# Reading an antibody interface with a DUF6950 protein

The target is a DUF6950 domain-containing protein from Sphingomonas. Its site brings together the N-terminal helix, a short helical patch farther along the chain, and strands with an adjoining loop. The binder is an antibody Fv, numbered sequentially along its heavy and light chains rather than by an antibody convention. All structures and outcomes here are computed predictions, not measurements.

Target sequence: MSAVMIRRRDAAQATLDHFSGRPFAWGGSDCARLIAWHLRRLGYKPGLSRGGPYKSALGAHRALARAGFASLDQWLEWMGLAPIPPAAAIVGDIVKGTGDDVFGALGVCLGNGRLLGYSEEAEGAVVMQAIDLAAAWRAEPR

Starting design: VH: QVQLQESGPGLVKPSQTLSLTCSFSGFSLSDKYNEVGWIRQPSGKGLEWLAHISGYDLIAYNPSLKSRLTISKDTSKNQVSLKITSVTAADTAVYFCAHGRILQIGLRYWGQGTLVTVSS VL: DIQMTQSTSSLSASVGDRVTITCRASQSVNNALNWYQQKPGKAVKLLIYYADDLQSGVPSRFSGSGSGTDYTLTISSLQQEDFATYFCQQSHRNLWTFGQGTKLEIK

Predicted starting complex, target first:
């Protein structure tokens, strides 16, 4: 039994519980904030508050830039998450789909072929199939 | 207390459609974290996963059987159904349904199984 | 598809013996590996999940170990009620696969 695996599972569970009833809203309950919230449960300091408020996809991109990041990928790596092959992702790691949406592609790996994230048509964060992942990052608990 | 019970026809003729129902209590698929899977076991052989469905309507099928399988749920009746088309003698098995949760791996509760025989 | 192989189809052992059952995956399953016990006339029982986590109500003589592709189930002192068939199963993908089973018989 791994204490690290328990922390990873508990963080993923808490993140799903926190966001599953919260409709998508830029600057409120969105993909970047879901990932940040999750990573705080694993002991990270995401640093996105410096970007200030936003209410749209364009505003989110600008807020990310104000926080000092050109992309969500850069933001993850700045926090110290190492890129890994998508096949190596385990529960609690961060994954990225193959979609064209810059902000809507990130999710939390659930370690069972599924991921937690926002979908365009969902009424809150949802569990989805983890198909055709483009990238992943190791989120070691700190 | 979680319980699952399979029901099916017992005997089915070749080429017909086999219909199975899993009736359960102690959980509901209105809790989207719950899932129900179907597993079968031919006499003297191992376990073969067929399909599963969750409260999120995430469905997966065994690829070798996918063209013949349909899984569905009725949340209000606490039931999950499986259909297998064009059955042959190779589909003779004990059929189990089992309960798991999406964020926890492992099928924690199983039904007792129901025998289905495919015979002319 | 991830294939699960239990190289031993049957084992003979006596009450009190230490028994080890092995399971190998065709690719890494990252500890998403479960063990089940099947006895005639009884519901299949989950014993171990996440490779080494003991399910509630399972006696402490059962343990799991392993990582990557190689996993084991150990019974530290075999009891009369432990004669059964044991299956491993991967949950690393949502297309689940089982090992073919290992039948544990009285010597």

Each variant is made from, and compared with, the working design, meaning the best design so far.

## The central loop and its neighbouring strands

Problem: True or false: light p.Ser91Asp changes predicted binding very little.

Solution: False; predicted binding deteriorates. Light Ser91, in CDR-L3, only grazes target Gly111 and Asn112, and with aspartate there is no reliable model of the complex. A charge may be hard to accommodate so near this loop. Serine stays.

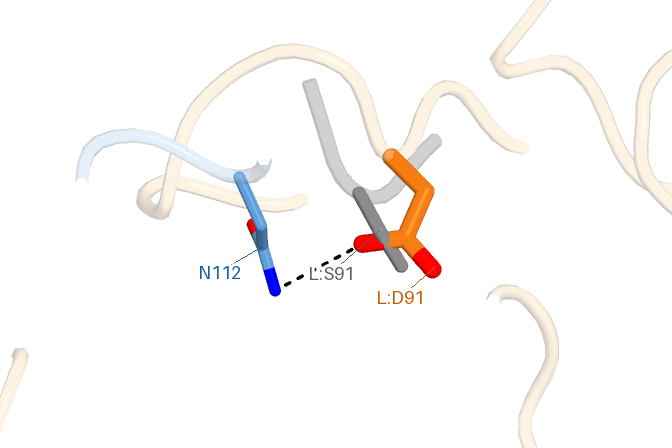
Light p.Ser91Asp beside target Asn112, with the old side chain gray, the new one orange and the target blue. Here and below, any dashes link polar atoms that lie close in one sampled model; the text goes by what most predictions agree on, which may be fewer bonds.

Problem: Tell me if heavy p.Glu35Ala compromises binding.

Solution: Yes, predicted binding is severely compromised. Heavy Glu35, in CDR-H1, forms a salt bridge with target Arg114. Alanine has neither the charge nor the reach to replace it, which probably explains why the variant cannot be placed confidently. Glutamate stays.

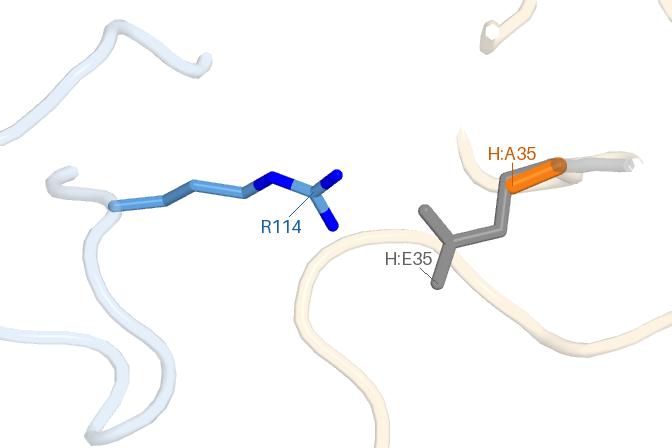
Heavy p.Glu35Ala, overlaid on the working design's pose, with target Arg114.

Problem: State how heavy p.Tyr56Trp alters the interaction with the target.

Solution: The modelled interaction is essentially unaltered. Heavy Tyr56, in CDR-H2, rests against target Val126 and Val127; tryptophan keeps both and also reaches Leu16. Among other shifts, heavy Leu103 leaves target Leu16, while hydrogen bonds appear from heavy Tyr33 to target Gln13 and from light Asn94 to target Arg114. These bring no net advantage, and tyrosine stays.

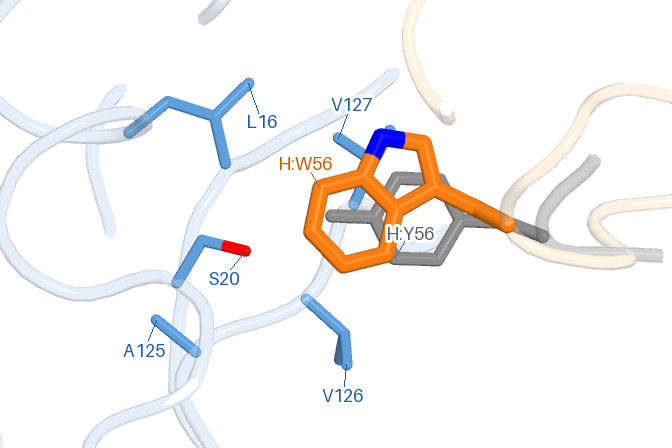
Heavy p.Tyr56Trp with target Leu16, Val126 and Val127.

## Between the N-terminal helix and the strands

Problem: Is the light p.Tyr50Glu variant going to bind the target worse?

Solution: Yes, it is predicted to bind far worse. Light Tyr50, in CDR-L2, just brushes target Arg9. Glutamate might seem a natural partner for arginine, yet no dependable pose emerges. That faint contact does not explain so large a loss; perhaps the ring supports the surrounding loops. Tyrosine is retained.

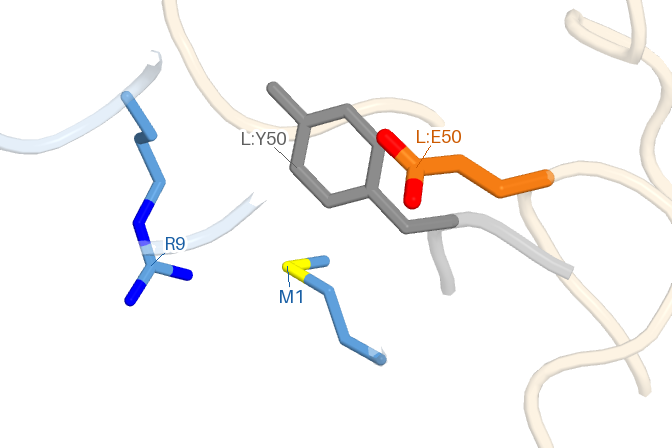
Light p.Tyr50Glu with target Met1 and Arg9.

Problem: True or false: heavy p.Glu35Leu together with heavy p.Leu103Phe changes predicted binding very little.

Solution: False; predicted binding deteriorates sharply. Leucine at heavy 35 cannot form the salt bridge to target Arg114, and phenylalanine adds bulk where heavy Leu103, in CDR-H3, meets target Gln13, Leu16 and Leu110. The pose becomes uncertain and both mutations are dropped. Losing the bridge could suffice, so phenylalanine's own effect is unknown.

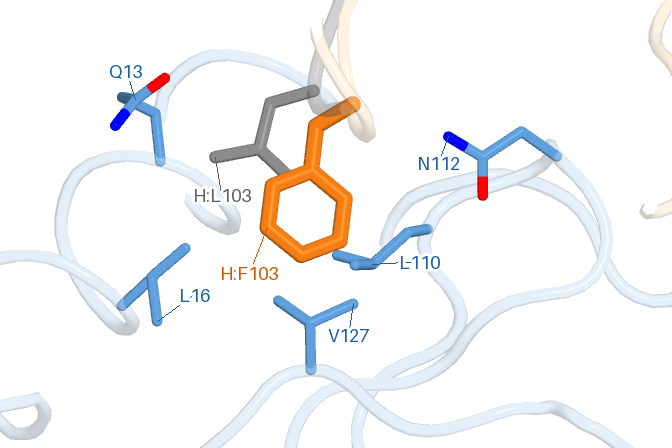
Heavy p.Leu103Phe, overlaid on the working design's pose, with target Gln13, Leu16 and Leu110.

Problem: Tell me if heavy p.Ile102Asp compromises binding.

Solution: Yes, computed binding suffers greatly. Heavy Ile102, in CDR-H3, lies against target Arg114 and Val127 while its backbone hydrogen-bonds to Asn112. Aspartate yields no convincing complex. Despite the arginine's charge, this spot appears to need a nonpolar surface against the valine and the arginine's carbon chain. Isoleucine stays.

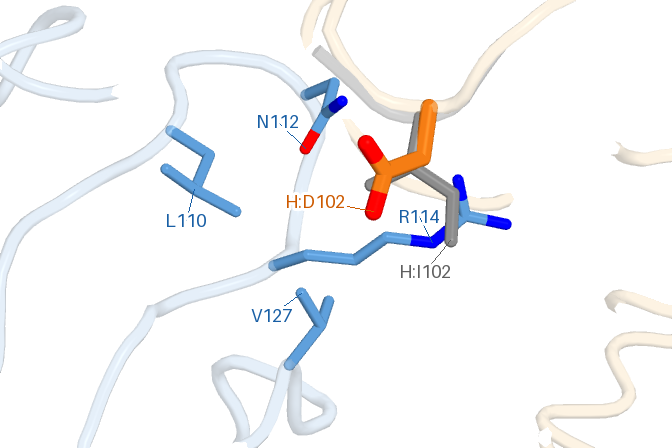
Heavy p.Ile102Asp, overlaid on the working design's pose, with target Asn112, Arg114 and Val127.

Problem: State how light p.Tyr49Phe alters the interaction.

Solution: The predicted interaction is much the same. This framework tyrosine skims target Arg9, and phenylalanine makes similarly marginal contact with target Met1. The hydroxyl seems dispensable, but removing it gains nothing, so the working design is unchanged.

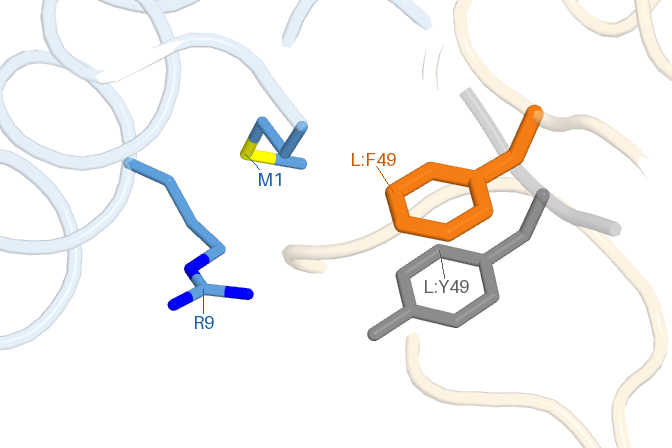
Light p.Tyr49Phe with target Met1 and Arg9.

Problem: Is the heavy p.Leu103Glu variant going to bind worse?

Solution: Yes, weaker binding is expected. Heavy Leu103 nestles among target Gln13, Leu16 and Leu110, whereas the glutamate variant has no trustworthy placement. Pulling a carboxylate out of water into this largely nonpolar patch is probably costly. Leucine remains.

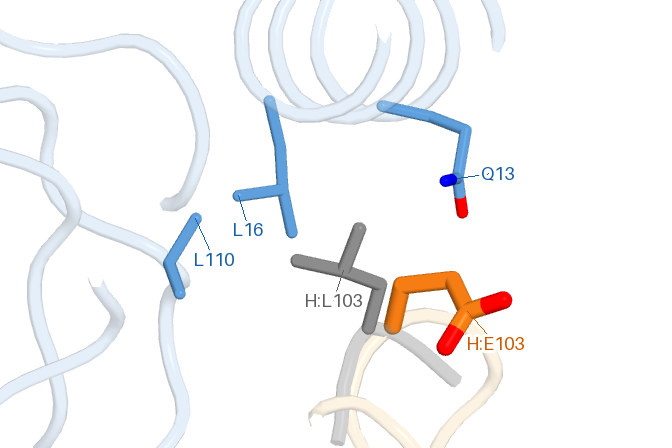
Heavy p.Leu103Glu, overlaid on the working design's pose, with target Gln13, Leu16 and Leu110.

Problem: True or false: heavy p.Tyr56Ile changes predicted binding very little.

Solution: True. Isoleucine keeps contact with target Val127 but gives up Val126. Changes elsewhere may balance out: for example, heavy Lys32 gains a hydrogen bond to target Ser20 while light Asn94 loses its bond to target Gln129. Tyrosine stays, although heavy 56 apparently does not need an aromatic ring.

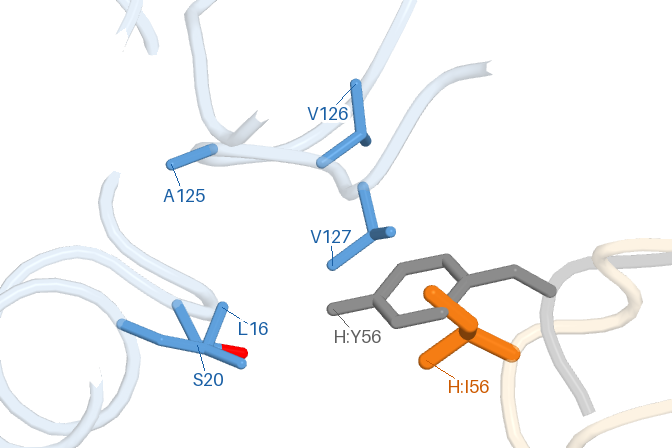
Heavy p.Tyr56Ile with target Ser20, Val126 and Val127.

Problem: Tell me if heavy p.Glu35Tyr compromises binding.

Solution: Yes, modelled binding is badly compromised. Tyrosine can hydrogen-bond, but it is bulky and cannot reproduce the salt bridge to target Arg114. As with alanine, no reliable pose results, suggesting that simply filling the space is no substitute for charge. Glutamate stays.

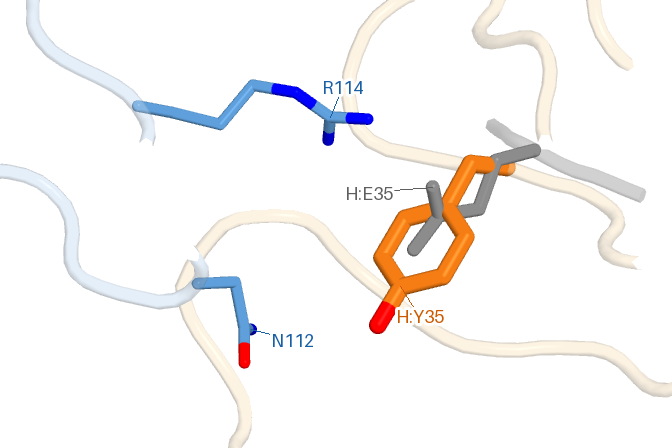
Heavy p.Glu35Tyr with target Asn112 and Arg114.

Problem: State how heavy p.Tyr33Glu alters the interaction.

Solution: The predicted interaction is greatly enhanced, and this variant becomes the working design. Heavy Tyr33, in CDR-H1, leans on target Leu16 and hydrogen-bonds to Asp17. Glutamate keeps the Leu16 contact and bonds to target Gln13 instead. Heavy Leu103 trades target Leu16 for Ala12, and heavy His52 loses its hydrogen bond to target Arg114.

The slimmer side chain may fit the helix better. However, it also puts a negative charge near that of target Asp17, so the contacts do not fully explain the gain.

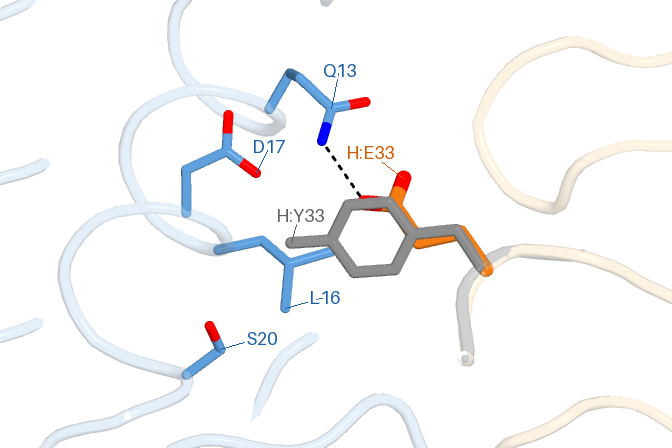
Heavy p.Tyr33Glu with target Gln13, Leu16 and Asp17.

Problem: Is the light p.Asp53Ser variant going to bind worse?

Solution: No, it is predicted to bind better, and serine is carried forward. In the working design, light Asp53, in CDR-L2, presses against target Met1 and hydrogen-bonds to its backbone. Serine keeps only the hydrogen bond, while light Tyr50 gains contact with target Met5. A small, neutral residue may let that ring settle against the helix.

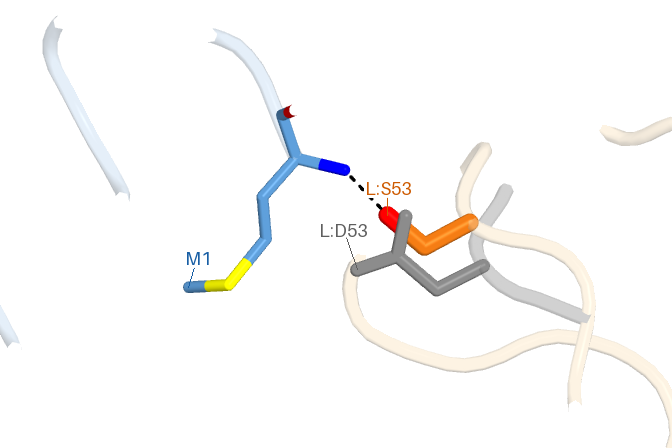
Light p.Asp53Ser with target Met1.

## Around the central loop and the short helix

Problem: True or false: light p.Asn94Thr changes predicted binding very little.

Solution: False; computed binding deteriorates. Light Asn94, in CDR-L3, hydrogen-bonds to target Gln129 and pairs backbone to backbone with target Asn112. Threonine loses both and rests on target Gly113. Its shorter, branched side chain probably suits this polar arrangement poorly, even though heavy His52 regains its bond to target Arg114. Asparagine stays.

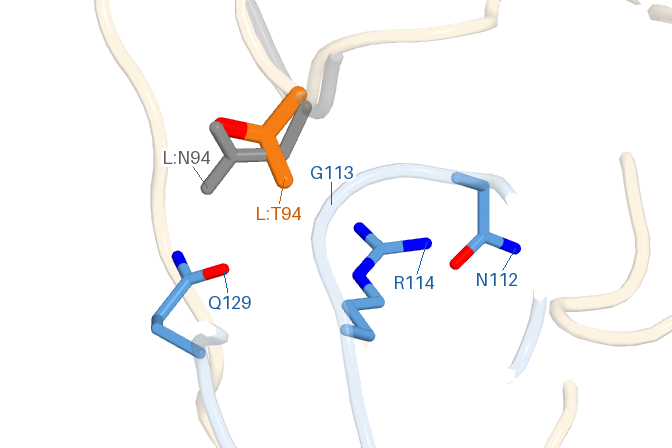
Light p.Asn94Thr with target Asn112, Gly113 and Gln129.

Problem: Tell me if light p.Asn30Tyr compromises binding.

Solution: No, predicted binding is intact, at about the same level. Light Asn30, in CDR-L1, touches target Ile90 and hydrogen-bonds to the Ala87 backbone. Tyrosine covers target Ala88 and Ile90, and light His92 takes over the Ala87 bond. Elsewhere, light Asn94 meets target Gly113 and heavy Tyr56 leaves target Val126. The exchange appears even, and the variant is not adopted.

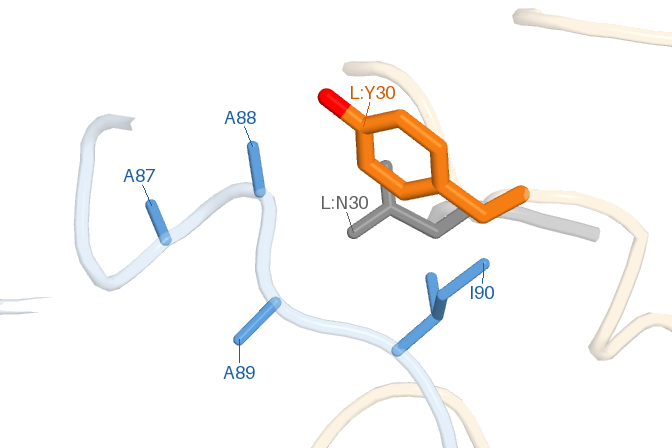
Light p.Asn30Tyr with target Ala87, Ala88 and Ile90.

Problem: State how heavy p.Glu35Gln combined with light p.Arg93Ser alters the interaction.

Solution: The modelled interaction is diminished, and neither mutation is kept. Glutamine replaces the salt bridge to target Arg114 with a hydrogen bond. Light 93, in CDR-L3, hardly meets the target loop as either arginine or serine. Heavy Leu58 gains contact with target Arg114, but the heavy Ile59 backbone loses its bond to target Gln129. The missing negative charge is the likelier cause, though neither mutation is tested alone.

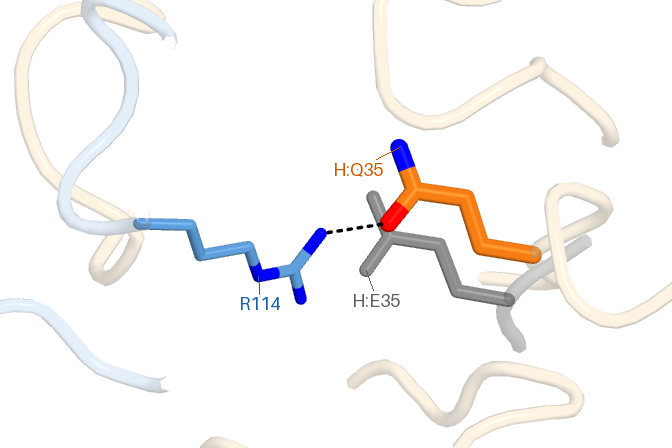
Heavy p.Glu35Gln with target Arg114.

Problem: Is the variant with light p.Asn30Tyr and light p.Arg93Thr going to bind worse?

Solution: No, better binding is predicted, and both mutations enter the working design. Light Tyr30 again covers target Ala88 and Ile90, with light His92 bonding to the target Ala87 backbone. Light Thr93, like the arginine, only grazes target Asn112 and Gly113. Since tyrosine alone makes little difference, threonine appears to help, at least in its company. Its direct contacts do not show why.

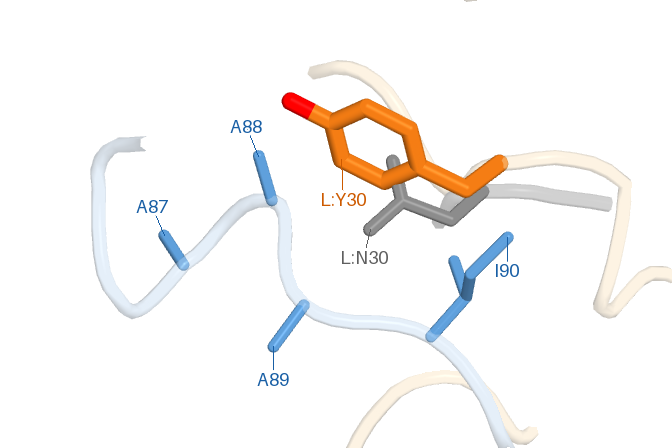
Light p.Asn30Tyr in the paired variant, with target Ala87, Ala88 and Ile90.

Problem: True or false: light p.Ser91Thr changes predicted binding very little.

Solution: True. Serine skims target Gly111 and Asn112, threonine skims only Asn112, and heavy Tyr56 loses contact with target Val126. Set beside the aspartate result, this suggests that light 91 tolerates an extra methyl group more readily than a negative charge. Serine stays.

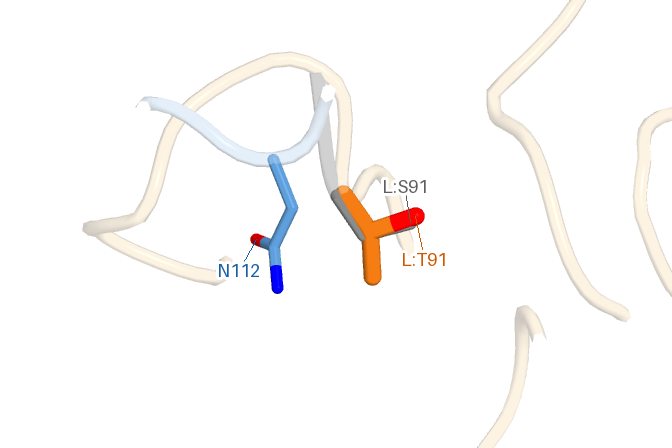
Light p.Ser91Thr with target Asn112.

## The whole interface

The best design carries heavy p.Tyr33Glu with light p.Asn30Tyr, p.Asp53Ser and p.Arg93Thr. It is predicted to bind far better than the start, and its interface is modelled with confidence.

Final design: VH: QVQLQESGPGLVKPSQTLSLTCSFSGFSLSDKENEVGWIRQPSGKGLEWLAHISGYDLIAYNPSLKSRLTISKDTSKNQVSLKITSVTAADTAVYFCAHGRILQIGLRYWGQGTLVTVSS VL: DIQMTQSTSSLSASVGDRVTITCRASQSVYNALNWYQQKPGKAVKLLIYYADSLQSGVPSRFSGSGSGTDYTLTISSLQQEDFATYFCQQSHTNLWTFGQGTKLEIK

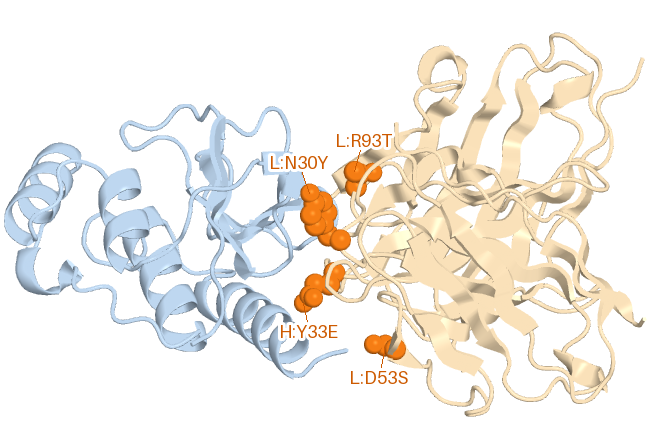
The final complex, with the target pale blue, the binder pale orange and side chains that differ from the start as orange spheres.

At the centre, the predictions favor glutamate at heavy 35 opposite target Arg114, with nonpolar side chains at heavy 102 and 103 against target Val127 and Leu110. Heavy Leu58 and a sizeable hydrophobic residue at heavy 56 cover the neighbouring strand, while light Asn94 and the heavy Ile59 backbone hydrogen-bond to target Gln129.

Along the target's N-terminal helix, they favor glutamate over tyrosine at heavy 33, tyrosine at light 50 and serine over aspartate at light 53. Near target Ile90, light Tyr30 is favored when accompanied by light Thr93.

The changes to avoid, by these predictions, are removing the charge at heavy 35, shortening light Asn94 to threonine, and placing acidic side chains at heavy 102, heavy 103, light 50 or light 91, even where a target arginine lies close by.